User: The target is a bacterial DUF2442 domain-containing protein.

Target sequence: MLLDVVKVTPSEHRWLVLDFENGEKRCFDMRPLLDQKPWDRIKSATLFERVFIENGTVAWPGNIDIAPETLYDLSVPVPS

Starting nanobody sequence: DVQLVESGGGLVQPGGSLRLSCAASGFTSVTISVGWFRQAPGKEREFIGAINYGTGNTYYEVSEKGRFTISRDNSKNTLYLQMNSLRPEDTAVYYCAALRLVSGSELYYYWGQGTLVTVSS

Predicted structure:
Amino acid sequence: MLLDVVKVTPSEHRWLVLDFENGEKRCFDMRPLLDQKPWDRIKSATLFERVFIENGTVAWPGNIDIAPETLYDLSVPVPS
Amino acid sequence: DVQLVESGGGLVQPGGSLRLSCAASGFTSVTISVGWFRQAPGKEREFIGAINYGTGNTYYEVSEKGRFTISRDNSKNTLYLQMNSLRPEDTAVYYCAALRLVSGSELYYYWGQGTLVTVSS
């Protein structure tokens, strides 16, 4: 089952703090992707911070996104 | 494992069109994107564009905007590259490639064998 991301917060060290629709909060490390096309377009802090939620997942200007199942499966839980 | 097989290459005249196919298997939730690259003789491999596998959204290198379109079939097992208004400088071997993020943060590209496109009058 696909879980939607309902909130994204860019964090230190190019991490994303993700709130999922089921109430879970998780962190995803973007650093491995920032040297890869197309995510290298958002490598600067200014562009990375323009992250937003679109269609239940994380996106940036320029039609750059990541699938919500990828974000969920490869993130780590944030202690509550 | 991911397996990628490109097809559809051939000889085409300038101004023509060609559709490449990439038959893919082994995709999972750790498959981040699937896209197209090309390599012309004597040049470095060049990114064309990609589809983010889980969302279906496409991204293109700026220089290729408007001429090339990436799509996939309903099963998500075949990726297409539609190339229009072809020019001699588009002559290259075209590769389908899948990007996977595994073992926490290790990135791997899986590459097909390539299909040759020749644009010549």

Model: All structures here, and all effects on binding, are computed rather than measured.

User: What does Thr55Lys + Tyr59Trp do to the nanobody?

Model: In CDR2, Thr55 hydrogen-bonds to target Asp65 and touches Ala67, while Tyr59 rests on target Pro38 and Ile64. Predicted affinity is lower, so the start remains the working design. The mutant has no reliable pose; either larger side chain may fit poorly.

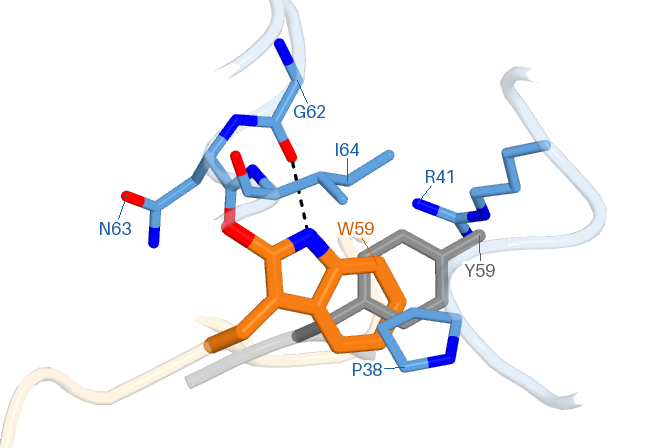
Tyr59Trp, with the old side chain gray, the new one orange, and target residues including Pro38 and Ile64 blue. Throughout, dashed lines are the polar contacts of just the one model drawn; some don't hold up in repeat predictions, and the text doesn't count them.

User: And Thr58Ser + Tyr109Ser?

Model: Thr58 in CDR2 grazes target Asn63, and Tyr109 in CDR3 hydrogen-bonds to target Gln36. Predicted affinity is about the same, and neither edit is kept. Neither serine holds a contact, suggesting that the bond is dispensable. Nearby, binder Ile32 and Leu101 take over from Leu107 against target Leu33.

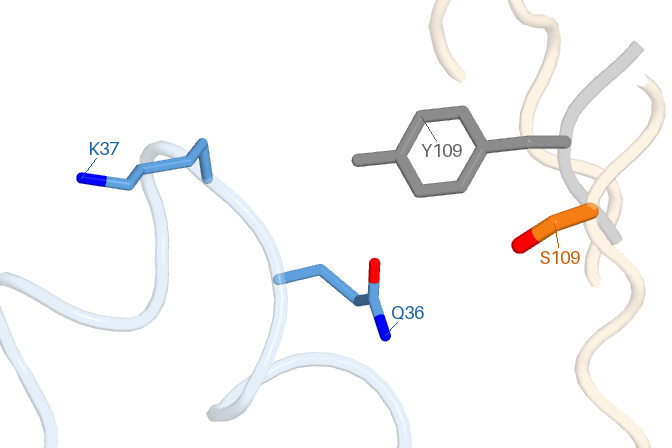
Tyr109Ser beside target Gln36 and Lys37.

User: What about Leu107Tyr + Tyr109Phe?

Model: Leu107 in CDR3 lies against target Pro32, Leu33 and Gln36, the last also bonded to binder Tyr109. The pair is expected to hurt and is dropped. The pose is uncertain, but since position 109 tolerates losing its bond, crowding by Tyr107 is a plausible cause.

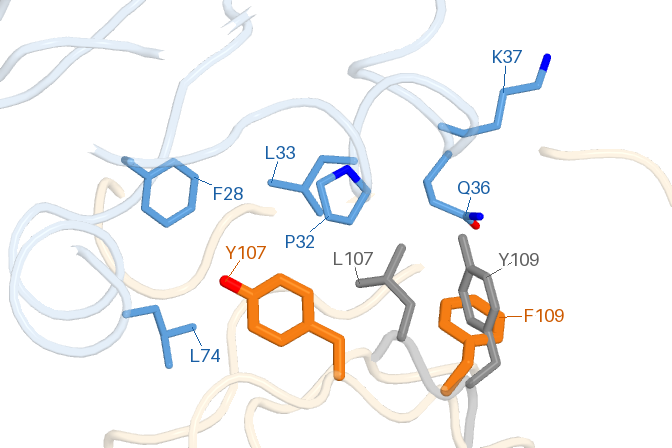
Leu107Tyr + Tyr109Phe overlaid on the earlier pose, near target Pro32, Leu33 and Gln36.

User: How does Leu99Ile + Leu101Pro fare?

Model: These CDR3 leucines meet the target at Gln36 (from 99) and at Phe28 and Leu74 (from 101). Predicted affinity hardly moves, so the working design stands. Ile99 still reaches Gln36, while Pro101 only brushes Leu74. The contacts do not explain why that lost packing costs so little.

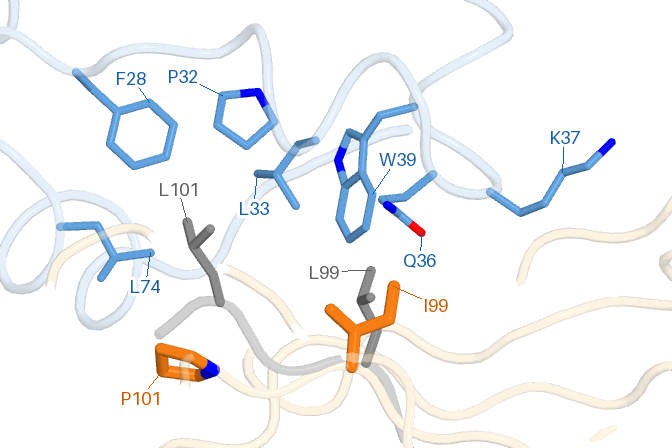
Leu99Ile + Leu101Pro with target Phe28, Gln36 and Leu74.

User: What happens with Asn57Arg + Leu101Phe?

Model: Asn57 in CDR2 hydrogen-bonds to target Asp65, and Leu101 touches target Phe28 and Leu74. Predicted affinity is higher, and this mutant becomes the working design. Arg57 forms salt bridges with target Glu54 and Asp65, and Phe101 spans target Phe28, Pro32, Leu33 and Leu74, though binder Tyr109 loses its hydrogen bond. Either the charge pairing or fuller coverage of the hydrophobic patch could be responsible.

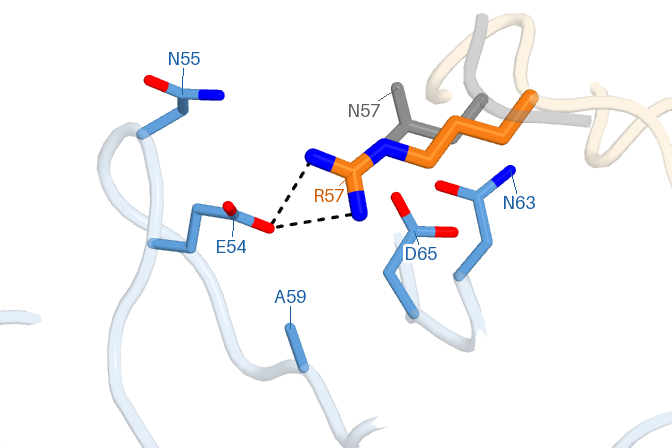
Asn57Arg near target Glu54, Asn63 and Asp65.

User: And Ile32Val by itself?

Model: Ile32 in CDR1 leans on target Trp39. The edit is expected to help and is carried forward. Val32 touches both Trp39 and Leu33 of the target, and binder Arg57 gains a hydrogen bond to target Asn63. Being one carbon smaller may let valine settle more snugly.

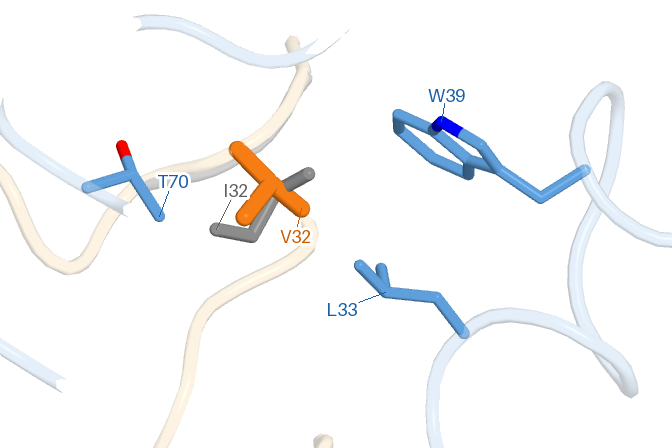
Ile32Val among target Leu33, Trp39 and Thr70.

User: What does Arg57Asn + Ser105Thr do?

Model: Arg57 pairs with target Glu54 and Asp65 and bonds to Asn63; Ser105 in CDR3 skims target Pro32. Predicted affinity is essentially unchanged, and the edits are not adopted. Asn57 bonds to the backbone of target Asn63, and Thr105 stays marginal. The salt bridges thus seem unnecessary, pointing to Phe101 as the likelier source of the gain from Asn57Arg + Leu101Phe.

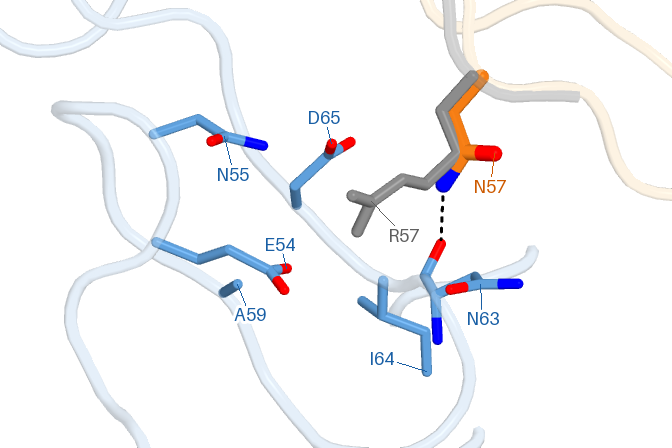
Arg57Asn beside target Glu54, Asn63 and Asp65.

User: How about Gly54Val + Thr55Val?

Model: In CDR2, Gly54 just reaches target Ala67, while Thr55 sits against it and hydrogen-bonds to target Asp65. Predicted affinity is far lower, so the mutant is discarded. No dependable pose emerges. Valine lacks threonine's hydroxyl for that bond, and replacing glycine may also strain the loop.

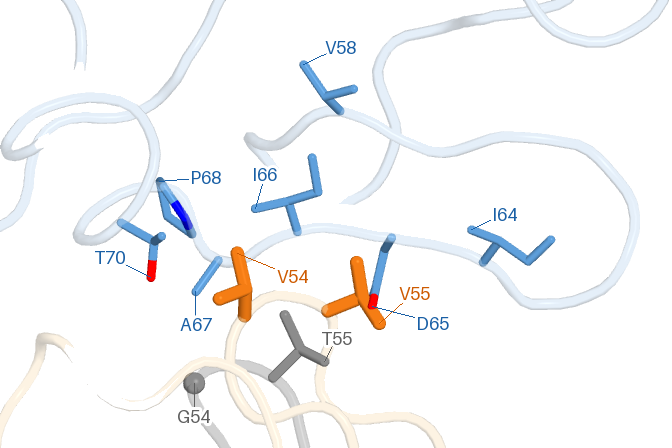
Gly54Val + Thr55Val placed on the earlier pose, by target Asp65 and Ala67.

User: And Tyr59His + Phe101Ser?

Model: Tyr59 rests on target Pro38, and Phe101 covers target Phe28, Pro32, Leu33 and Leu74. This is expected to hurt badly and is not kept. His59 retains Pro38 and adds target Ile64 and a bond to the Asn63 backbone, but Ser101 reaches only Leu74. Uncovering the hydrophobic patch is the likelier cause.

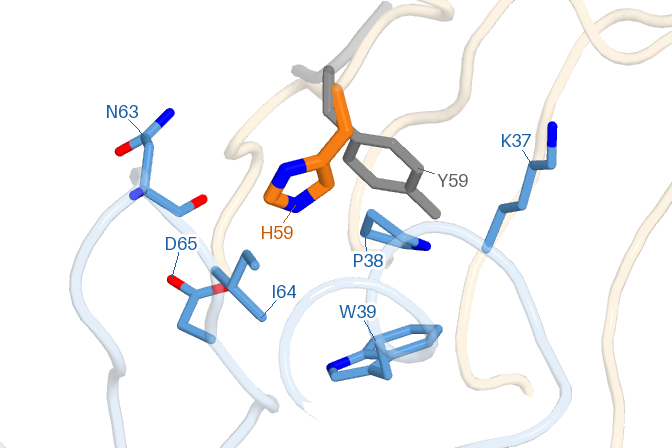
Tyr59His with target Pro38, Asn63 and Ile64.

User: What about Gly104Arg?

Model: Gly104 in CDR3 has only glancing contact with target Leu74. The mutant's predicted affinity is much lower, so glycine stays. Without a trustworthy pose, there are no contacts to explain the drop.

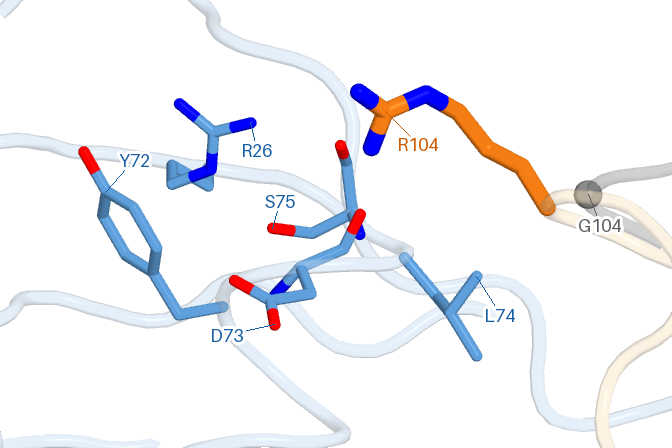
Gly104Arg superimposed on the earlier pose, near target Asp73, Leu74 and Ser75.

User: What comes of Val32Tyr + Ser33Thr?

Model: In CDR1, Val32 nestles against target Leu33 and Trp39, and Ser33 grazes that tryptophan. The pair is expected to hurt greatly and is set aside. The binding geometry is unresolved, but tyrosine may be too large where valine already outranks isoleucine. The role of Thr33 cannot be separated.

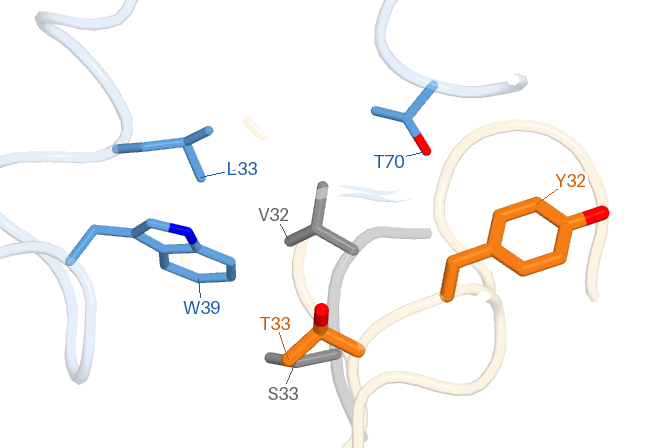
Val32Tyr + Ser33Thr laid over the earlier pose, with target Leu33, Trp39 and Thr70.

User: And Ser105Thr alone?

Model: Ser105 lightly touches target Pro32. The edit is expected to be neutral, and serine remains. Thr105 makes the same faint contact, so its extra methyl group probably finds little to hold.

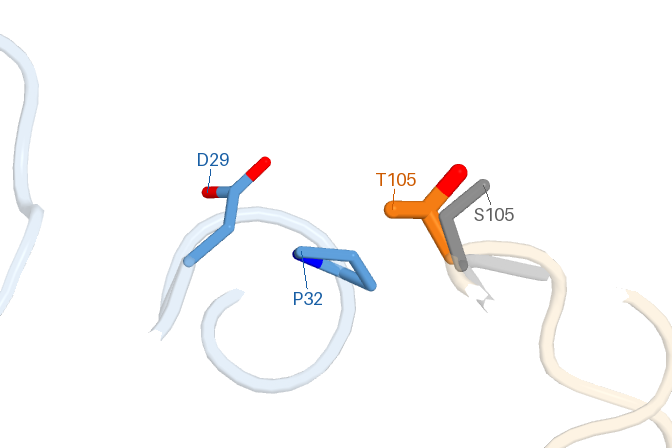
Ser105Thr near target Asp29 and Pro32.

User: How does Thr55Arg + Arg57Asn compare?

Model: Both old residues engage target Asp65, with Thr55 also on target Ala67 and Arg57 on target Glu54 and Asn63. Predicted affinity is lower, leaving the working design in place. Arg55 turns to other target residues, forming a salt bridge with Asp4, bonding to the Asn55 backbone and touching Pro68. Binder Asn57 bonds to Asp65. Since Arg57Asn is tolerated alongside Ser105Thr, the likely cost is losing threonine's close fit.

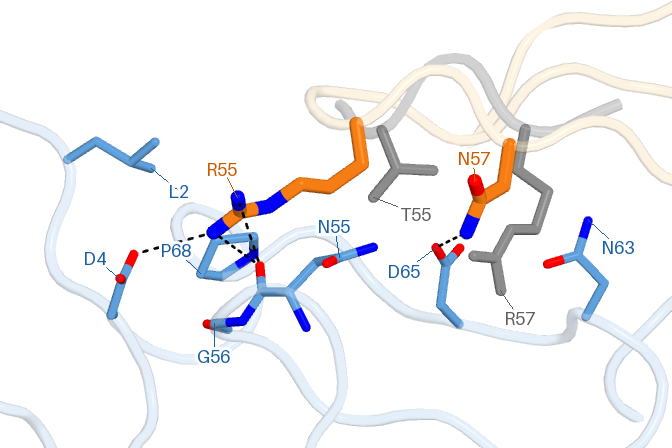
Thr55Arg + Arg57Asn with target Asp4, Asn55, Asp65 and Pro68.

User: What about Arg57Asn + Gly104Arg?

Model: Arg57 contacts target Glu54, Asn63 and Asp65, while Gly104 scarcely meets target Leu74. Predicted affinity is higher, and both edits enter the working design. Asn57 hydrogen-bonds to Asp65, and Arg104 lies against target Leu74 and Val76, plausibly using its aliphatic stem. Yet Gly104Arg alone is expected to hurt badly and Arg57Asn appears neutral, so the benefit seems to depend on the combination. The contacts do not show why.

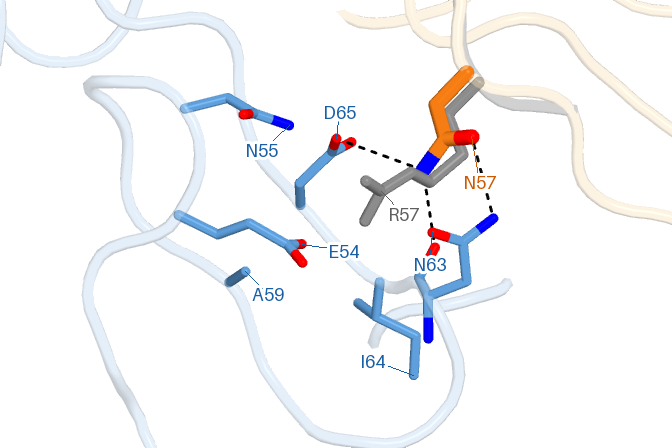
Arg57Asn next to target Glu54, Asn63 and Asp65.

User: And Phe101Met?

Model: Phe101 sits across target Phe28, Pro32, Leu33 and Leu74. With methionine, predicted affinity is far lower, so phenylalanine is retained. The mutant cannot be placed confidently, but the result suggests that a flexible hydrophobic chain is no substitute for a broad, rigid ring.

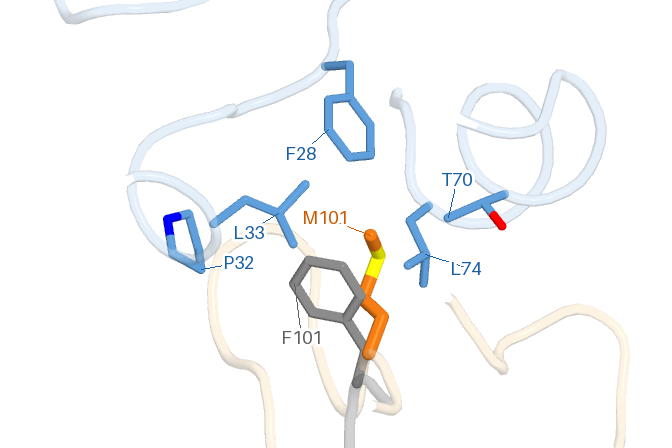
Phe101Met overlaid on the earlier pose, amid target Phe28, Pro32, Leu33 and Leu74.

User: What does Phe101Ser + Tyr109Ser give?

Model: Phe101 covers that same patch, whereas Tyr109 now only brushes target Gln36. The edits are expected to hurt severely and are dropped. There is no reliable pose, but Tyr109Ser is tolerated in an earlier mutant, making the missing ring at 101 the main suspect.

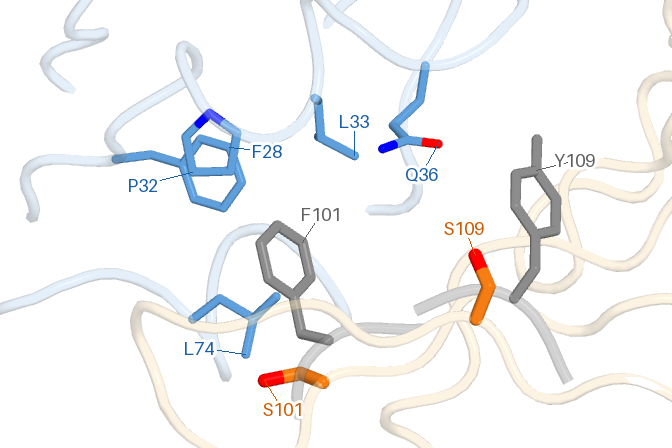
Phe101Ser + Tyr109Ser near target Phe28, Leu33, Gln36 and Leu74.

User: How about Asn52Tyr + Leu99Asp?

Model: Asn52 in CDR2 hydrogen-bonds to both backbone and side chain of target Asp65, and Leu99 rests on target Gln36. Predicted affinity is much lower, and neither edit is taken up. The pose is uncertain. Tyrosine probably cannot reproduce asparagine's compact bonding, and aspartate may bury an unpaired charge; either could account for the result.

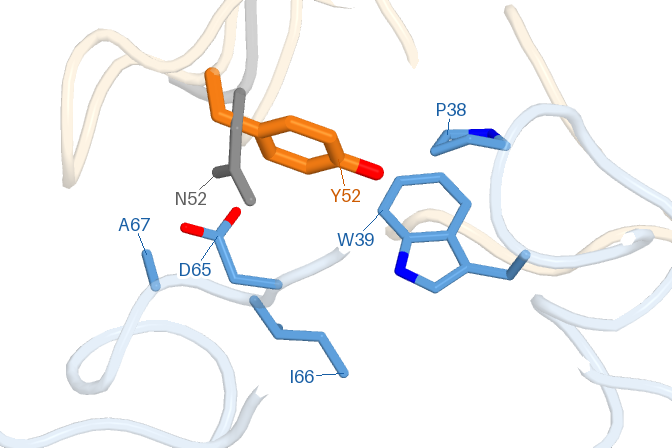
Asn52Tyr set on the earlier pose, beside target Trp39 and Asp65.

User: And Gly54Lys + Tyr109Leu?

Model: Gly54 and Tyr109 make slight contact with target Ala67 and Gln36, respectively. Together the edits are expected to hurt, so the working design holds. Lys54 meets Ala67 and forms a salt bridge with target Glu69, while Leu109 has no lasting contact. The new contacts do not explain the loss. Both mutants replacing Gly54 fare poorly, so the loop may need glycine's flexibility, though neither isolates that edit.

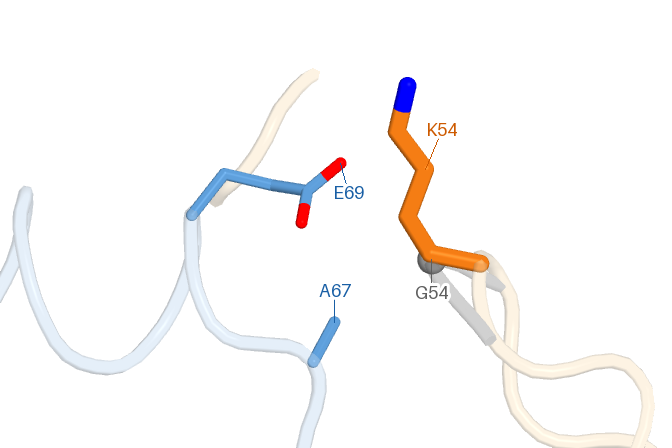
Gly54Lys with target Ala67 and Glu69.

User: What about Thr58Ile + Tyr108Ala?

Model: Neither Thr58 in CDR2 nor Tyr108 in CDR3 consistently touches the target. Predicted affinity stays about level, and the edits are not kept. Ile58 and Ala108 make no steady contact either, which probably explains the tolerance.

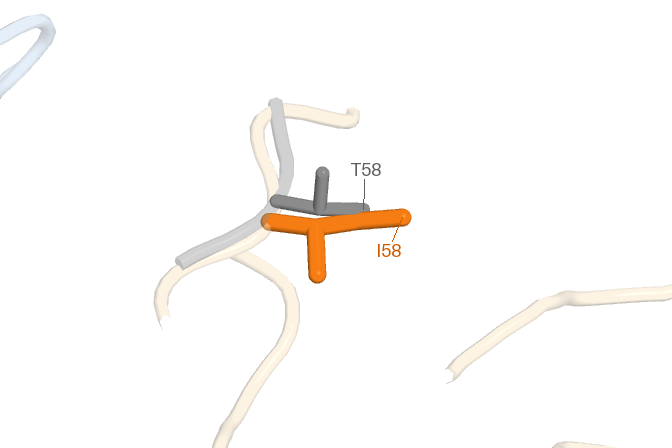
Thr58Ile, with no target residue close enough to draw.

User: Which design is best overall, and what does this target want from a binder?

Model: The best carries Ile32Val + Leu101Phe + Gly104Arg, with position 57 back at asparagine. Its predicted affinity is far higher than the start's, and its interface is modelled with moderate confidence.

Its sequence: DVQLVESGGGLVQPGGSLRLSCAASGFTSVTVSVGWFRQAPGKEREFIGAINYGTGNTYYEVSEKGRFTISRDNSKNTLYLQMNSLRPEDTAVYYCAALRFVSRSELYYYWGQGTLVTVSS

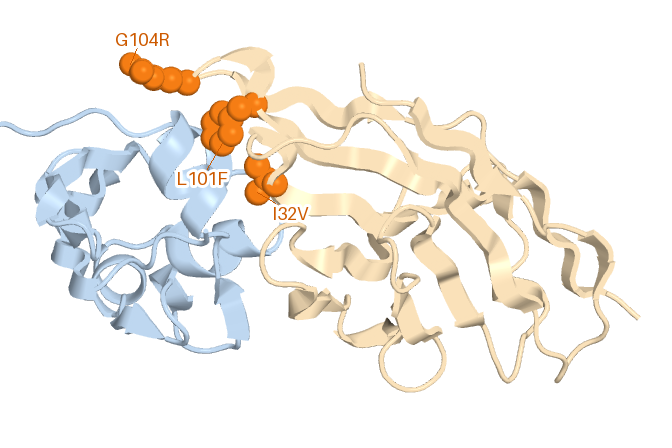
The whole final complex, target pale blue and binder pale orange, with side chains that differ from the start as orange spheres.

The predictions favor phenylalanine at binder position 101, covering target Phe28, Pro32, Leu33 and Leu74, and a small hydrophobic valine at 32, against target Leu33 and Trp39. Around target Asp65, they favor the short hydrogen-bonding side chains of binder Asn52, Thr55 and Asn57. Arginine at 104, against target Leu74 and Val76, is favored with asparagine at 57 but not with arginine there.

Binder Tyr59, Leu99 and Leu107 add surrounding packing. Binder Ser29 bonds to target Thr70 and Asp73, and framework Glu61 pairs with target Lys37, although no mutant tests those two positions.

The predictions argue against methionine or serine at 101 and, less certainly because the edits come in pairs, against bulkier residues at 32, 52, 55 or 107, aspartate at 99, and replacing Gly54. Positions 58, 105, 108 and 109 appear more forgiving. Added salt bridges bring no dependable predicted gain, so close hydrophobic fit and preserved hydrogen bonds to Asp65 are the better guides.